# Side-chain replacements in a minibinder against PET54

The target was the protein PET54 from Saccharomyces cerevisiae.

Target sequence: MKASSKAIKLVLDHLKSTGRVLGSVESGNSATISEKTASVNKQQQLQEKKPSVLQYRSYNPYLVKEDFLSILPENLYKKRGQFTNELDFQLMKVRDPKYFQFKDQYYLFFNDYNSLTEYIKLTKHSRINKIRVKMTPLAQPLPTLLTKLQRYSKNLYNAFRSSEQYFEGLNEKVDVSGEFTTNQLRSILDSVEEIENKSVLVWNIPTKLRSHDILNYFWFYNIRSSFKIYWDDEMKRNLRFISFENSHDAYRFKRNYHGLLAKELLTLSEKGDAADYSLEMDDSKILIEHLSE

Starting binder sequence: SDEVRYLLERARFLLLYAQWLIRFAEYYADEGDYEEAIEMFNEALEILEKALDLLDQARKKAEELGDPSLAEKIRDRMKEAREKLEEAEELIQRAEQMLKEK

Structure prediction before any mutation:
Amino acid sequence: MKASSKAIKLVLDHLKSTGRVLGSVESGNSATISEKTASVNKQQQLQEKKPSVLQYRSYNPYLVKEDFLSILPENLYKKRGQFTNELDFQLMKVRDPKYFQFKDQYYLFFNDYNSLTEYIKLTKHSRINKIRVKMTPLAQPLPTLLTKLQRYSKNLYNAFRSSEQYFEGLNEKVDVSGEFTTNQLRSILDSVEEIENKSVLVWNIPTKLRSHDILNYFWFYNIRSSFKIYWDDEMKRNLRFISFENSHDAYRFKRNYHGLLAKELLTLSEKGDAADYSLEMDDSKILIEHLSE
Amino acid sequence: SDEVRYLLERARFLLLYAQWLIRFAEYYADEGDYEEAIEMFNEALEILEKALDLLDQARKKAEELGDPSLAEKIRDRMKEAREKLEEAEELIQRAEQMLKEK
């Protein structure tokens, strides 16, 4: 199992944390995009409205809501009803809108800015996994944030439906019209969560397997769509999006196949229908990320 | 312009994969599985070296097209990737040392 893992390096944080090599997507291009809309004056007026969102940067992709709740004073959070309504938030992993890759940051969406401010105050000296927390209010105006989230949500929804809709939709204009409200944010977040629960990203399924081969190969899962988001023939690496009709099958798929050698996947099949070309990836591991985990 | 965009897209994809490998290498190292961590770090380095090669090709093309601003941005990205690669080499040496001390 050694030929697929030849790494020296990238431990740490700085490549992940700066994001400049990966962060050309994260940098201030959002503001530039806003400037090119036909409604610049309306956008400026709306840009003064700040969302009640905290940003938390972390390389750890496995943080869950409880990790952010557990750093509050215990008596304050466990008060039923009151804190559920006042200090509640939705947690979101921030992902790249094209490849759906985790961007080393989380958003915490609060009901109002007072709740956000109180959370910062209560957690100022707290640690998550022994790392001092630094919660930063998101500087982006609400319209800019909604446009980014709508772009992500639409791309994800299109991928969930089909490869054709995903690829056709990549350059389509995102229509964020009307009032920019926290209800719109919650609606976007809820629909994203529903799809993410049923979806996985899979590295290194042999690049020559077609979508119908995947469906036939995994017929005992309720796969809704499967397609390659991107592939590099020279490096023999690819990223595939697979969505399921339910979250249980998405979870079980990851559990059963994550870390398996690509050649071992073919051994599990009695048919050699895809045997034509997967042999060239003998030492590659199938690596699976469930979008909601 | 299209060639530069294509090279940058490939480089971006490979950088994302290398970052993914490193996250998993960190998990193996935290669990004390240093051999698996070292293997994944080595694959990430190979991927990063290819990504740097693609970025260098994109930089050269941007210079040929007379876009020094883009070439400079690419150069900055390459510098950051090289710095991370050097820092990662220190950690793989540490993982190798931890493996010997076990």

All structures and binding effects described here were predicted by computation, not measured in a laboratory.

## Variant 1: Q19K and R77L

Making Q19K and R77L in the starting binder left predicted affinity about the same. Binder Q19, on helix 1, had hydrogen-bonded to target D104, and lysine formed a salt bridge there instead. On helix 3, R77L removed a marginal contact with target V21. The pose shifted and binder R12 lost its salt bridge to target D96, possibly offsetting the new charge pair. The starting binder remained the working design.

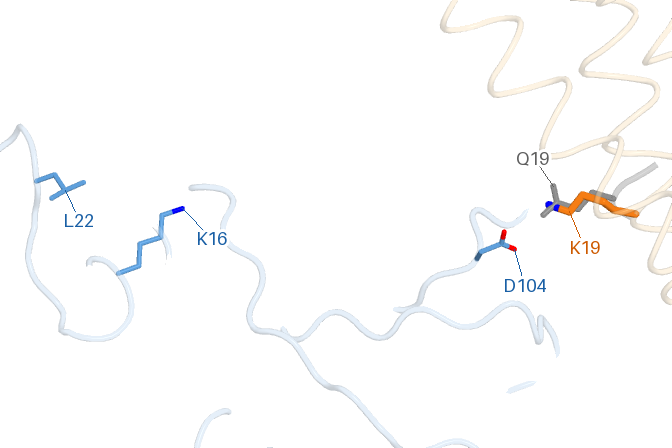
Q19K beside target K16, L22 and D104, with the old side chain in gray, the new one in orange and target residues in blue. Dashes in these pictures mark polar contacts in a single prediction; the text counts only contacts that most of the models share.

## Variant 2: Q19M and E39R

The predicted effect of Q19M with E39R was neutral. Methionine gave up the hydrogen bond to target D104 and lay against target L15 and L22, while binder R39, on helix 2, made a new salt bridge to target D283. Elsewhere, salt bridges to target K98 and D96 disappeared, suggesting a roughly even exchange. Neither replacement was kept.

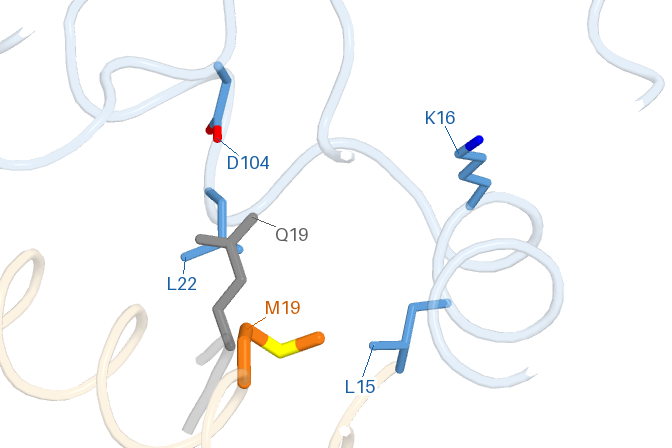
Q19M with target L15, K16, L22 and D104.

## Variant 3: L16M and E31Q

L16M and E31Q produced no appreciable predicted change. Binder L16, on helix 1, had rested against target Y99 and Q101, whereas methionine only grazed target Q101 and F102. Binder position 31 made no lasting target contact in either form. The working design was unchanged.

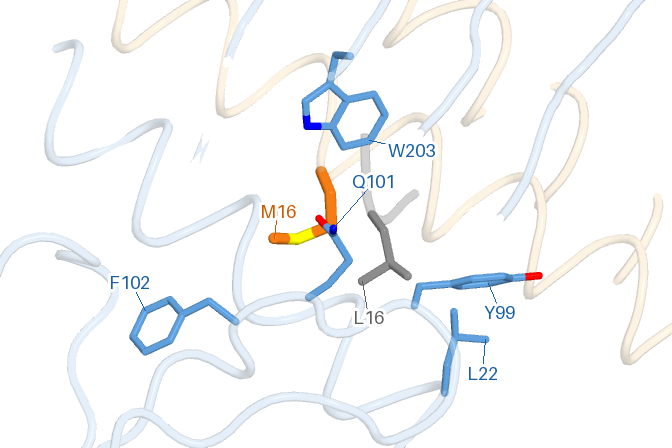
L16M among target L22, Y99, Q101, F102 and W203.

## Variant 4: L16S, F41M and L45D

Predicted affinity rose with L16S, F41M and L45D. The small, polar serine replaced leucine's packing with a hydrogen bond to target Q101, and in the shifted pose binder W20 and R23 reached target Y62. Less bulk at position 16 may have let helix 1 settle differently. Binder positions 41 and 45, on helix 2, had no stable target contacts before or after, but could have acted indirectly. All three replacements entered the working design.

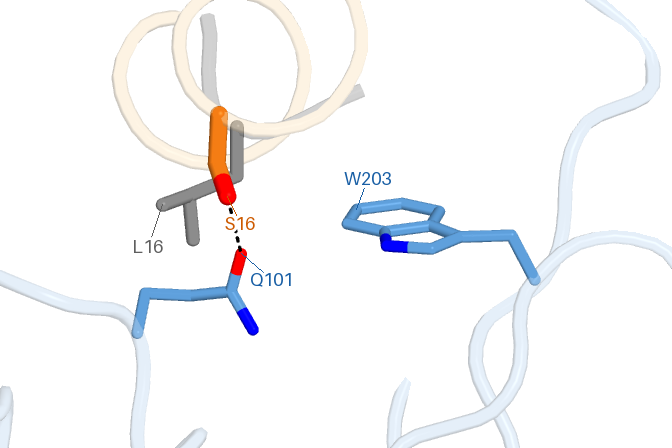
L16S near target Q101 and W203, with the old binder superposed on the new pose.

## Variant 5: F24W and E36T

F24W with E36T gave a predicted loss. Binder F24, on helix 1, had contacted target H258, G259, K285 and L287; the larger tryptophan retained only H258, although it added a hydrogen bond there. On helix 2, the short, neutral threonine could not reproduce the salt bridge from binder E36 to target K285. Either change could have been costly, and both were discarded.

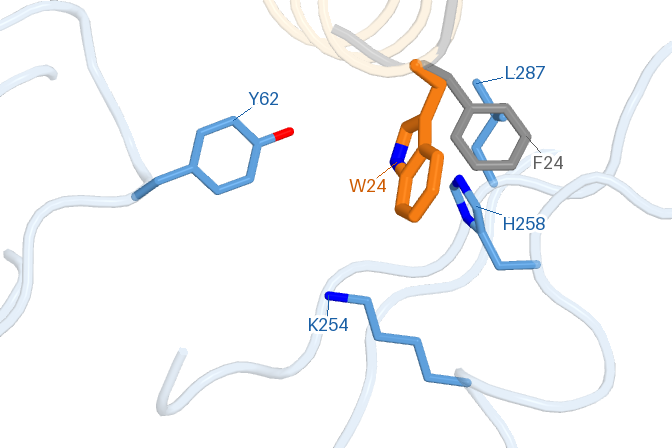
F24W near target Y62, K254, H258 and L287, with the old binder superposed on the new pose.

## Variant 6: S16M, D45L and D53K

With S16M, D45L and D53K, predicted affinity fell sharply. Binder S16 had hydrogen-bonded to target Q101, while neither aspartate had a steady partner on the target. The variant could not be placed reliably on PET54, so there were no new contacts to explain the result. It was not carried forward.

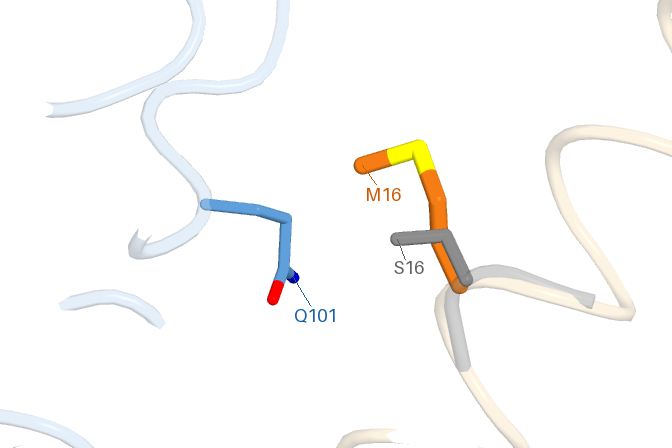
S16M beside target Q101, with the old binder laid over the new pose.

## Variant 7: F13M, F24Q and E36D

The modelled interface improved with F13M, F24Q and E36D. On helix 1, binder M13 kept the phenylalanine's contacts with target W203 and Y230 but exchanged target R237, N238 and L239 for Y99 and Q101. A flexible thioether may fit among these aromatic residues better than a rigid ring. Binder Q24 hydrogen-bonded to target H258, where F24 had only packed, and still touched target L287. Shortening binder E36 to aspartate broke its salt bridge to target K285. The three replacements joined the working design together.

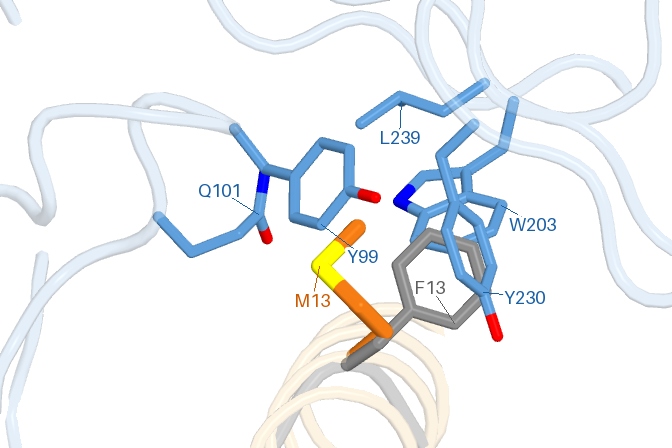
F13M among target Y99, Q101, W203, Y230 and L239, with the old binder superposed on the new pose.

## Variant 8: D36T and I47L

D36T and I47L had a negative predicted effect. Binder T36 gained packing against target K285, but L47, on helix 2, merely brushed target M235 and R237, whereas isoleucine had sat against M235. Moving the side-chain branch may have loosened this nonpolar contact, although I47L was not tested alone. The pair was dropped.

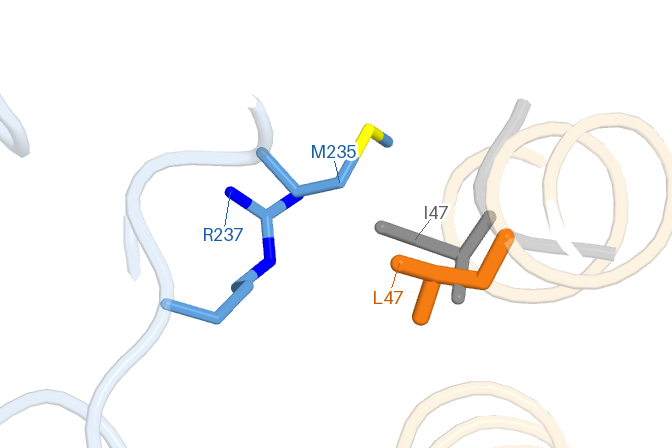
I47L next to target M235 and R237.

## Variant 9: M40L

M40L alone yielded a predicted gain. Both side chains at this helix 2 position leaned on target K285, so the contacts offered no clear explanation. The pose shifted, and the less flexible leucine may have steadied the local packing. The working design took on L40.

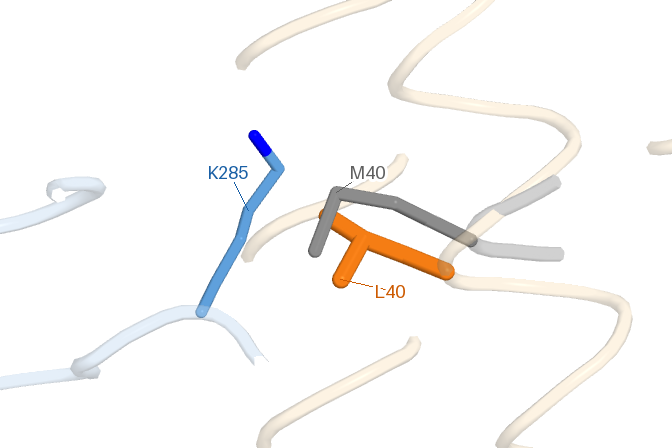
M40L beside target K285.

## Variant 10: Q24F

Predicted affinity held about level after Q24F. Phenylalanine preserved the packing against target H258 and L287 but lacked glutamine's hydrogen bonds to target Y62 and H258. Contacts gained elsewhere, including a hydrogen bond from binder S16 to target Q101, may have compensated. The working design retained Q24.

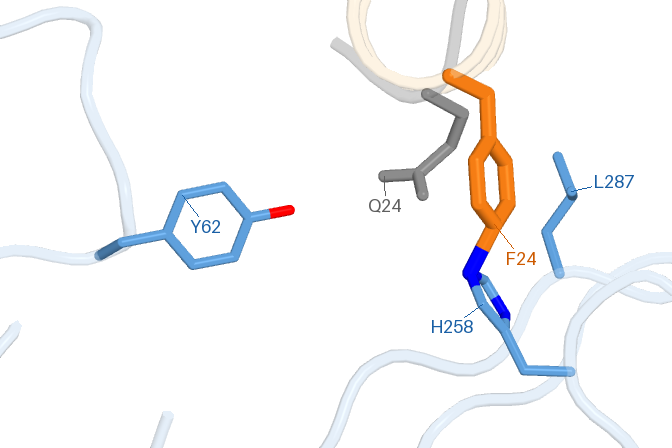
Q24F with target Y62, H258 and L287.

## Variant 11: M13F and Q24F

Combining M13F with Q24F caused a large predicted loss. Binder F13 left target Y99 and Q101 and returned to target R237, N238 and L239, while binder F24 again packed without hydrogen bonds. Because Q24F alone had been neutral, the comparison implicated M13F, at least alongside F24. Neither replacement was adopted.

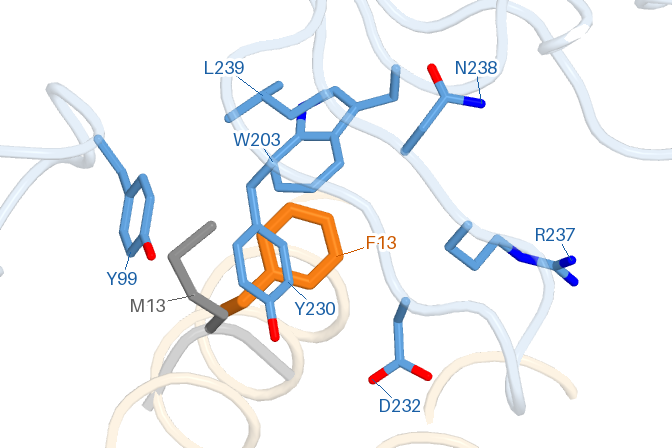
M13F among target Y99, W203, Y230, D232, R237, N238 and L239.

## Variant 12: M13F, S16M and D36T

The modelled interface deteriorated markedly with M13F, S16M and D36T. Binder F13 again moved from target Y99 and Q101 toward target R237 and N238. Binder M16 touched target K16, Y99, Q101 and W203, where serine had met only Q101. Threonine removed the salt bridge that binder D36 made with target K285 in the working design. Broader packing at position 16 thus did not rescue the combination, which was set aside.

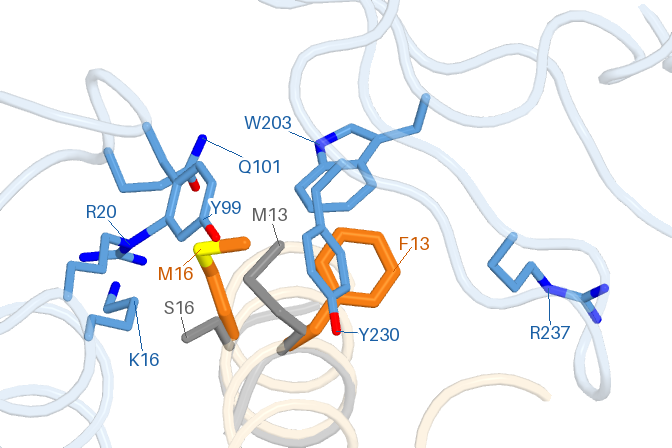
M13F and S16M near target K16, R20, Y99, Q101, W203, Y230 and R237, with the old binder laid over the new pose.

## Variant 13: E43W

The predicted effect of E43W was strongly negative. Binder E43, on helix 2, had formed a salt bridge with target R237, and no dependable pose emerged with tryptophan. Lost charge pairing, added bulk or both may have been responsible. E43 was retained.

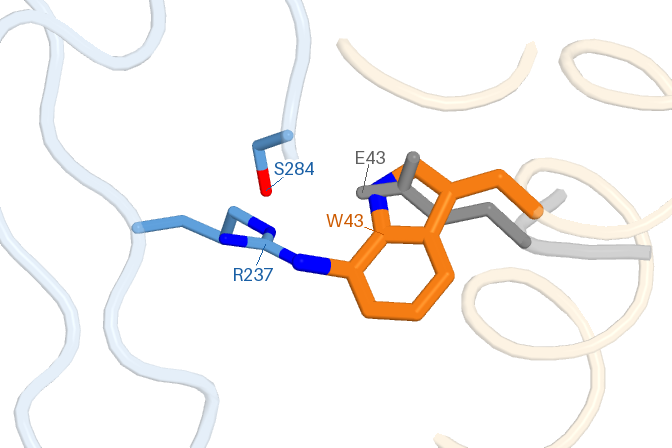
E43W near target R237 and S284.

## Variant 14: M13F and Y28L

Predicted affinity fell steeply with M13F and Y28L. Binder F13 kept target Y99, W203 and Y230 but traded target Q101 for L239. On helix 1, Y28L removed faint contacts with target G259 and K285, and binder Q24 lost its hydrogen bond to target H258 as the pose moved. The result was consistent with a cost for M13F, though Y28L could have contributed. Both were discarded.

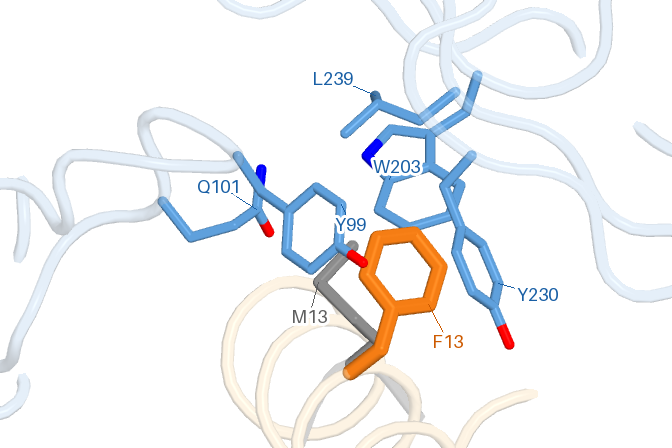
M13F with target Y99, Q101, W203, Y230 and L239.

## The final design and what the predictions favored

The best design was variant 9, which carried F13M, L16S, F24Q, E36D, M40L, F41M and L45D. It showed a large predicted gain over the start, and its interface was modelled with moderate confidence.

Final binder sequence: SDEVRYLLERARMLLSYAQWLIRQAEYYADEGDYEDAIELMNEADEILEKALDLLDQARKKAEELGDPSLAEKIRDRMKEAREKLEEAEELIQRAEQMLKEK

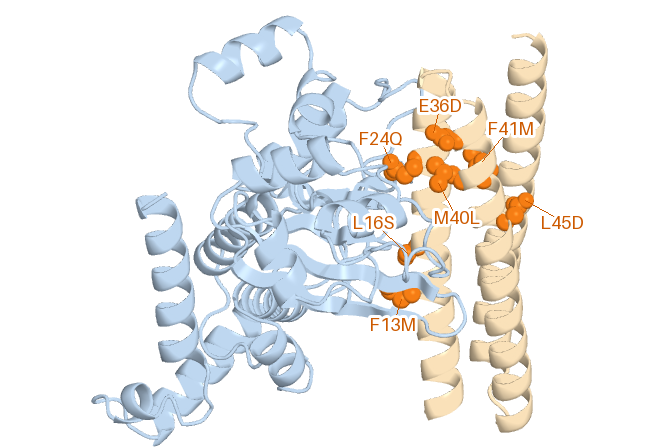
The final complex, with the target in pale blue, the binder in pale orange and side chains that differ from the start as orange spheres.

The predictions favored a binder that met PET54 with helices 1 and 2. On helix 1, they preferred flexible methionine at position 13, against target Y99, Q101, W203 and Y230, and designs with a small serine at 16. The aromatic binder residues Y17 and W20, never varied, covered target W203 and R237 and target Y62, L287 and E289, respectively. Position 24 accepted glutamine or phenylalanine beside target H258.

On helix 2, the favored design placed aspartate at 36 and leucine at 40 against target K285, glutamate at 43 opposite target R237, and isoleucine at 47 on target M235. Further salt bridges, not probed by replacement, joined binder E9 to target K98, binder R10 to target D232 and E234, and binder K50 to target E234.

The predictions argued most clearly against phenylalanine at 13 and tryptophan at 43. Changing S16 to methionine, or placing tryptophan at 24, threonine at 36 or leucine at 47, also accompanied predicted losses, but each was examined only in combination with other replacements.